Interviewer: What surface does the binder cover?

Designer: An acidic helix, with a neighbouring loop and strand, on a Streptomyces DUF3052 family protein. All structures and changes in binding here are predictions, not measurements.

Interviewer: The target reads: MGYAETMRLRAGQAVREIGADDDTDDEIRDDVRRVTGRELLDDTSEEVADAVLWWWREGDGDLVSELTDEAGPLVEGGSIWVLTPRQGKPGHIPVLEMAELADDAGLRVRVATPLGSWTGHDLYRP

The starting nanobody, numbered sequentially rather than by an antibody scheme, reads: QVQLVESGGGLVQAGGSLRLSCAASGRVSGIKYLGWFRQAPGKERDIVAAIRLSSGRTYYADSVKGRFTISRDNAKNTVYLQMNSLKPEDTAVYYCNAVYRDASTRESEESWGQGTQVTVSS

Folding the sequences together gives this model.
Amino acid sequence: MGYAETMRLRAGQAVREIGADDDTDDEIRDDVRRVTGRELLDDTSEEVADAVLWWWREGDGDLVSELTDEAGPLVEGGSIWVLTPRQGKPGHIPVLEMAELADDAGLRVRVATPLGSWTGHDLYRP
Amino acid sequence: QVQLVESGGGLVQAGGSLRLSCAASGRVSGIKYLGWFRQAPGKERDIVAAIRLSSGRTYYADSVKGRFTISRDNAKNTVYLQMNSLKPEDTAVYYCNAVYRDASTRESEESWGQGTQVTVSS
């Protein structure tokens, strides 16, 4: 099963990317572009996203505040996929901690799943 | 550096109850969260419930809200999961998880228990 299918992405969906840097996994990004058939939206786009692909490392900032801001422009039923380094790597955020952070932002964690060297956390507005 | 031992699993009929225990030992002073995950055959390990030790704040997966209660005994660094109104879909291996700060690396670390089987028959 490919990365985009694991994230339940479909053709035509708008996906906003946040937090890309030198450690970003281009295979994940490429698979999302391939399956959706679209380029990723950057943080300047005003288009409402169907999903968010967010590369986050412990120490990047105030995740709760940023999640709160991003949840507003997300389509109803959409997912914010917060990707953190996997367990054992610098910047990893354990699932129990992510669940509390999501809750503080008014979101829930639907699932957390391996995505290569990252752990994908599927956050949604209940 | 943190060891976790689960107990209390077993076989129970639908509608029944079980209480799981997870005792933490070792360098327990740094534990931030204790919680429960479960894994059914062929499925991923999913969060069930968690408690933050500093505040007592709890988190529950939607599938268990109203049926399961997480609680703790601060004096013993033990967390409990009271599981009521059990359903066959609750059948899984239940794992305890601790999130703590490693004193040497100052990074968040996790420890997992060995798991305890819960089987709910219809």

In its CDR3, N97 touches target L96, while V99 touches target P94 and L96. What do N97S and V99L do?

Designer: Predicted affinity is lower. S97 only grazes target L96, L99 meets target L96 and E97, and the pose shifts. The larger leucine may fit poorly, though either substitution could be responsible. The start remains the incumbent, the best design so far.

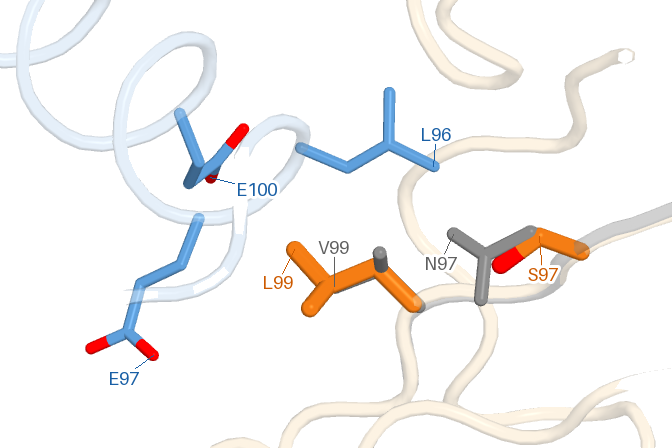
N97S and V99L near target L96, E97 and E100, with the old binder overlaid on the new pose, old side chains gray, new ones orange and target residues blue. Each close-up shows one of several predicted models, with close polar atoms joined by dashes; the text follows the consensus of the predictions, so the two can differ.

Interviewer: K32 in CDR1 forms a salt bridge with target E97. What about K32E?

Designer: Computed binding goes up, making this the incumbent. E32 has no steady partner, although binder E44 now touches target V111 and binder Y59 reaches target D103. The contacts don't readily explain why sacrificing a salt bridge helps.

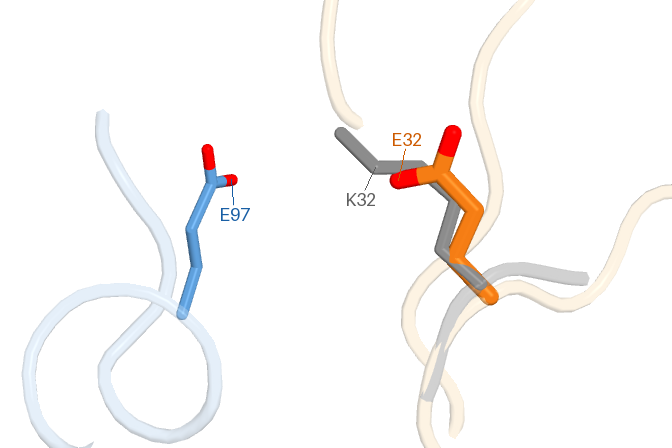
K32E beside target E97.

Interviewer: Y59 in CDR2 lies against target A99, D103 and R108 and hydrogen-bonds to the V109 backbone. Binder R101 pairs with target E58 and E97. How do Y59S and R101Q fare?

Designer: Predicted affinity is much lower. Neither replacement holds a contact, and binder Y60 loses its backbone hydrogen bond to target R108. Lost aromatic packing, lost charge pairing or both probably account for it.

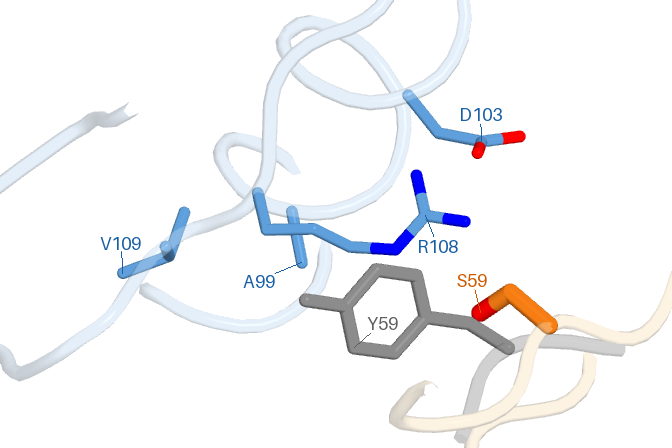
Y59S with target A99, D103, R108 and V109.

Interviewer: Binder S108 touches target P94 and hydrogen-bonds to target E97. And S108R?

Designer: Computed binding is about level, so serine stays. The arginine keeps the P94 contact and forms salt bridges with target E58 and E97, perhaps only repaying the cost of desolvating and ordering it.

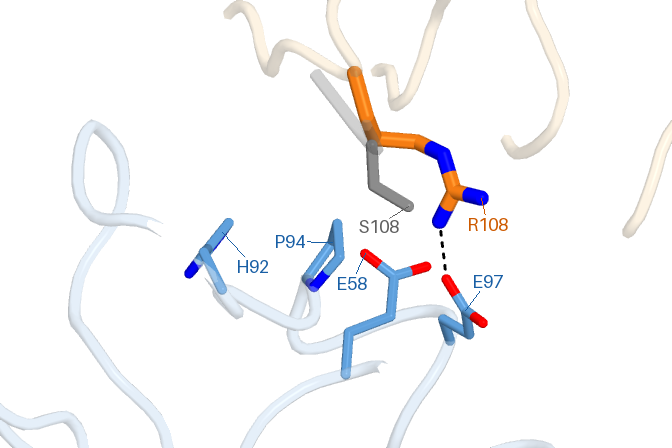
S108R among target E58, H92, P94 and E97.

Interviewer: Binder Y33 rests on target L96, E97 and E100, hydrogen-bonding to the last, and binder V99 contacts target P94 and L96. What comes of Y33F with V99A?

Designer: This design has higher predicted affinity, and both substitutions carry forward. F33 keeps the packing without the hydrogen bond, while binder A99 touches only target P94. The hydroxyl seems dispensable and alanine may ease crowding, but neither is isolated here.

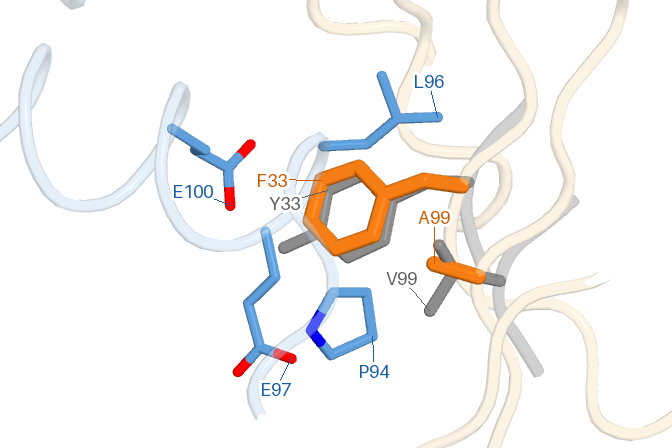
Y33F and V99A against target P94, L96, E97 and E100.

Interviewer: Binder E109 hydrogen-bonds to target Q87. Does E109L matter?

Designer: Predicted affinity is essentially unchanged, and the incumbent stands. Leucine leans against Q87, apparently an even trade for the hydrogen bond.

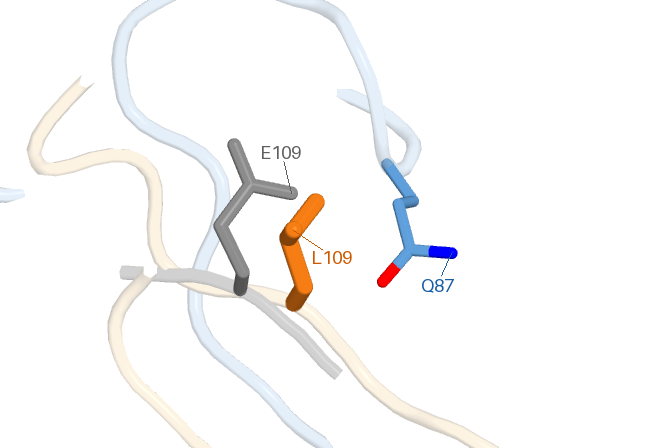
E109L next to target Q87.

Interviewer: Consider Y59M, E107A and S108G. The tyrosine touches target A99, D103 and R108, the glutamate sits near the like-charged target E58, and the serine bonds to E58 and touches target P94.

Designer: Computed binding goes down. M59 contacts target A99 and E100, A107 skims the target loop, and G108 makes a backbone hydrogen bond with target H92. Binder Y60 again loses its bond to target R108. Removing the tyrosine is a plausible cause, though it never changes alone.

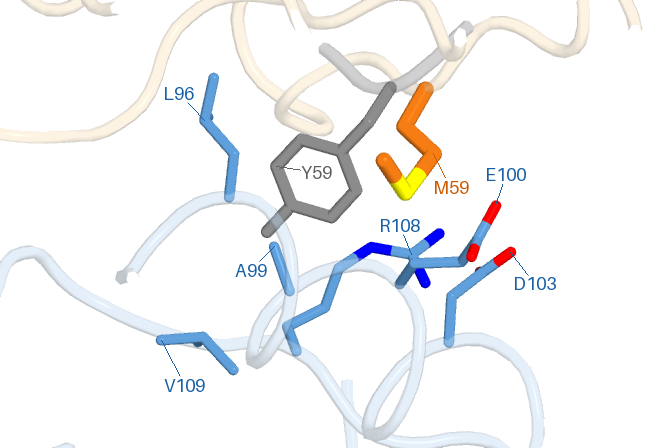
Y59M with target L96, A99, E100, D103, R108 and V109.

Interviewer: Binder E107 and S108 still face target E58, and binder E109 still bonds to target Q87. What about E107L, S108P and E109L?

Designer: Predicted affinity is higher, and all three enter the incumbent. L107 settles against target G88 and P90. P108 touches target H92 and P94 and bonds backbone to backbone with G88, while L109 makes only glancing contact. Removing negative charge near an acidic target and stiffening CDR3 may both help. E109L was neutral alone, which points toward the other substitutions or the combination.

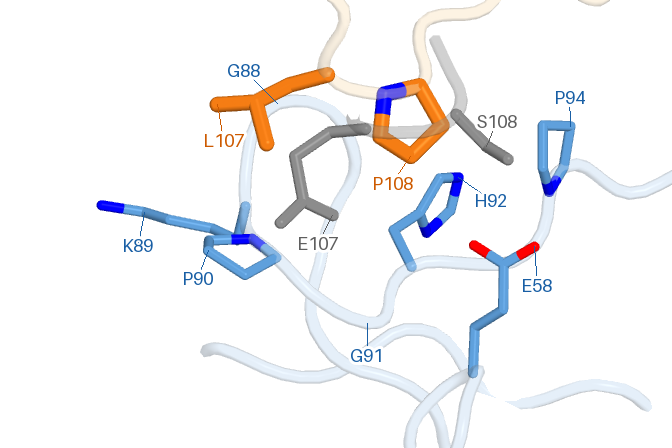
E107L and S108P beside target E58, G88, P90, H92 and P94.

Interviewer: Binder N97 touches target L96, and L107 touches target G88 and P90. Binder E110 rests on target P94, bonds to H92 and the V95 backbone, and uses its own backbone to bond to Q87. How do N97R, L107F and E110M do?

Designer: Computed binding goes down sharply. No reliable pose emerges, so new contacts can't be assigned. Arginine might crowd target L96, and methionine cannot reproduce glutamate's hydrogen bonding, but the cause is uncertain.

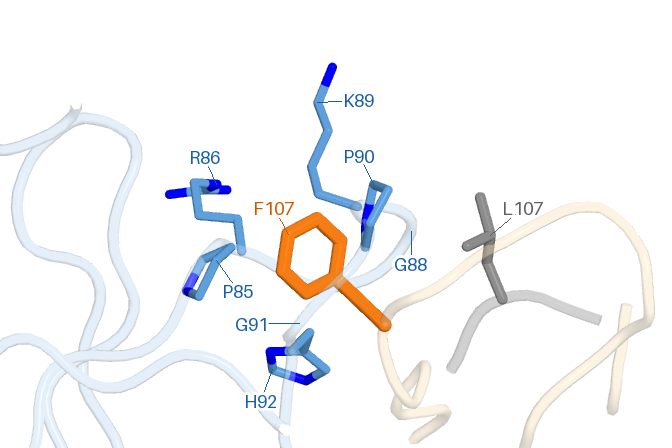
L107F, with the variant overlaid on the earlier design's pose, near target G88, K89, P90 and H92.

Interviewer: Binder F33 covers target L96, E97 and E100. Binder R57 forms salt bridges with target E100, D103 and D104, as R101 does with target E58. What follows from F33I, R57T and R101F?

Designer: Much lower predicted affinity. I33 touches the same residues, but T57 and F101 have no lasting partners, and binder P108 loses its bond to target G88. Stripping the arginines from this acidic surface is the likeliest explanation.

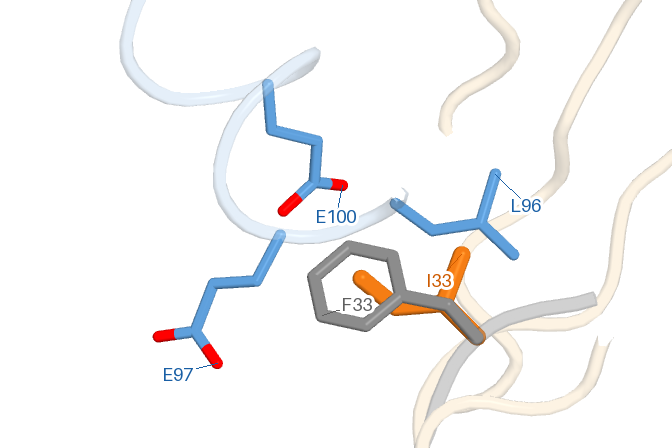
F33I against target L96, E97 and E100.

Interviewer: Binder L107 lies on target G88 and P90, L109 brushes that loop, and E110 bonds to target Q87, H92 and V95. Suppose they become aromatic, with L107F, L109F and E110W?

Designer: Computed binding goes far down. F107 touches target K89 and P90, and F109 and W110 both meet target Q87. The tryptophan also touches target V95, but the hydrogen bonds to V95 and H92 disappear, as does P108's to G88. Bulk seems a poor replacement for those polar contacts.

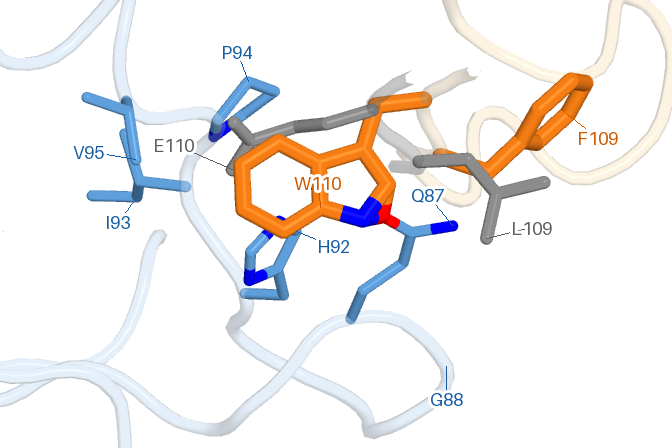
L109F and E110W with target Q87, H92, P94 and V95.

Interviewer: With binder F33 on the target helix and R57 paired with its E100, D103 and D104, what do F33Y and R57K do?

Designer: Predicted affinity holds about steady, and the incumbent stays. Y33 regains its hydrogen bond to target E100, and K57 pairs with target E100 and D104. Keeping a positive charge there may be largely sufficient.

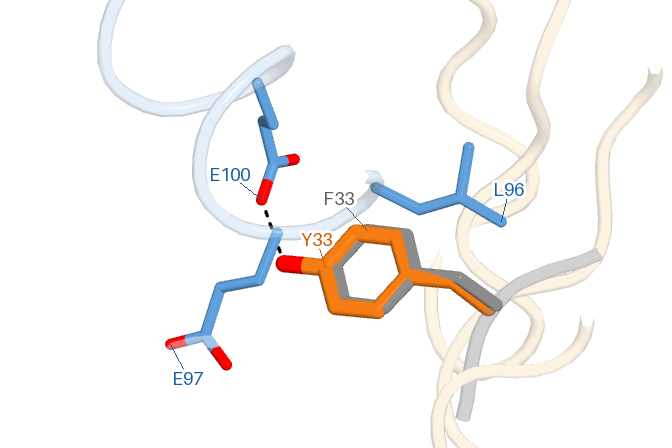
F33Y near target L96, E97 and E100.

Interviewer: L107T and L109N replace the leucine on target G88 and P90 and the one grazing target Q87. What happens?

Designer: Computed binding goes down. N109 hydrogen-bonds to Q87, but T107 has no stable contact, and binder P108 loses its hold on target G88 and H92. This suggests that L107 helps seat that stretch of CDR3, although N109 may share the cost.

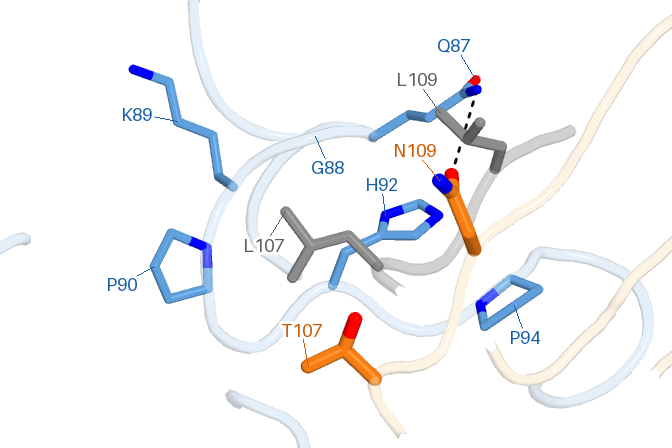
L107T and L109N along target Q87, G88, P90 and H92.

Interviewer: And F33Y with L109S, changing the ring on target L96, E97 and E100 and that lightly touching leucine?

Designer: Predicted affinity is lower. Y33 adds its bond to target E100, and S109 just brushes target Q87 and P94. The contacts don't explain the loss.

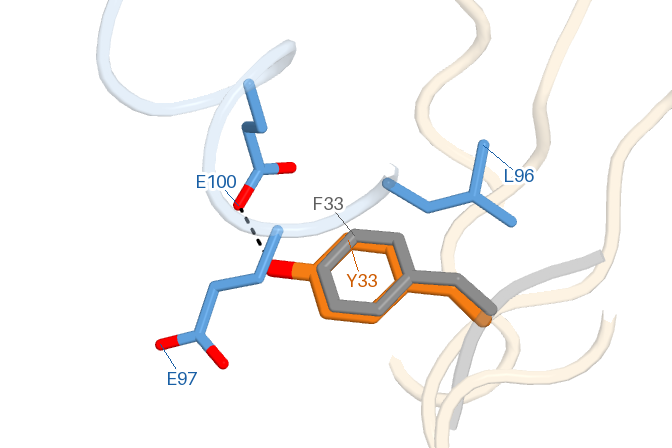
F33Y facing target L96, E97 and E100.

Interviewer: Binder E110 touches target P94 and bonds to Q87, H92 and V95. What does E110K do alone?

Designer: Computed binding goes down steeply. Lysine keeps the backbone bond to target Q87 and lies against it, but loses the other contacts, and binder R57 loses its salt bridge to target E100. The site probably needs glutamate's hydrogen-bond acceptors, which also fits the designs carrying methionine and tryptophan there.

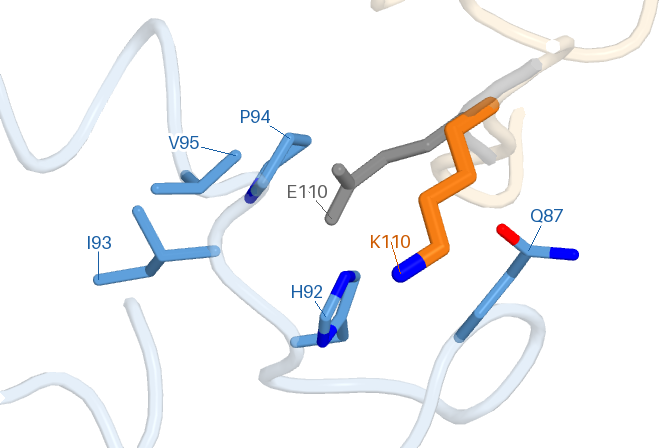
E110K among target Q87, H92, I93, P94 and V95.

Interviewer: Which design is best overall?

Designer: The incumbent carrying K32E, Y33F, V99A, E107L, S108P and E109L. Its predicted affinity is far higher than the start's, and its interface is modelled with confidence. It reads: QVQLVESGGGLVQAGGSLRLSCAASGRVSGIEFLGWFRQAPGKERDIVAAIRLSSGRTYYADSVKGRFTISRDNAKNTVYLQMNSLKPEDTAVYYCNAAYRDASTRLPLESWGQGTQVTVSS

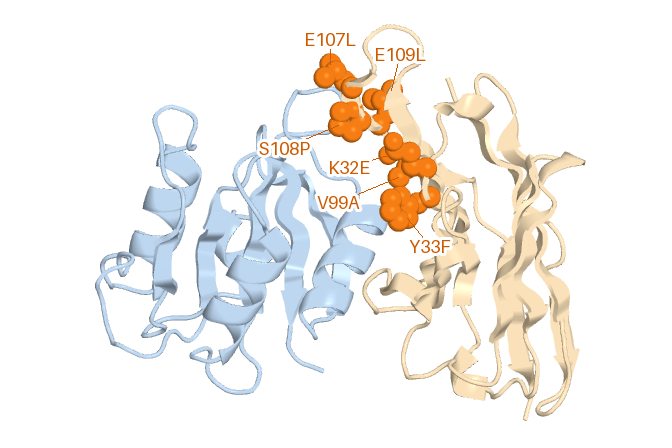
The whole final complex, with the target pale blue, the binder pale orange and side chains differing from the start as orange spheres.

Interviewer: What does this target want from a binder?

Designer: The predictions favor packing around target P94, V95 and L96, supplied by binder F33, F37, N97 and a small A99. They favor positive side chains at binder 52, 57 and 101 against the target's acids, with binder Y59 and D62 meeting target R108. Along the target loop, they favor a hydrophobic L107 beside a rigid P108 and, most clearly, glutamate at binder 110.

They argue against replacing that glutamate, loading this part of CDR3 with aromatics, or combining substitutions that remove Y59 or the paired charges at 57 and 101. Nor do they reward every salt bridge: arginine at binder 108 adds no clear benefit, and glutamate outdoes lysine at binder 32.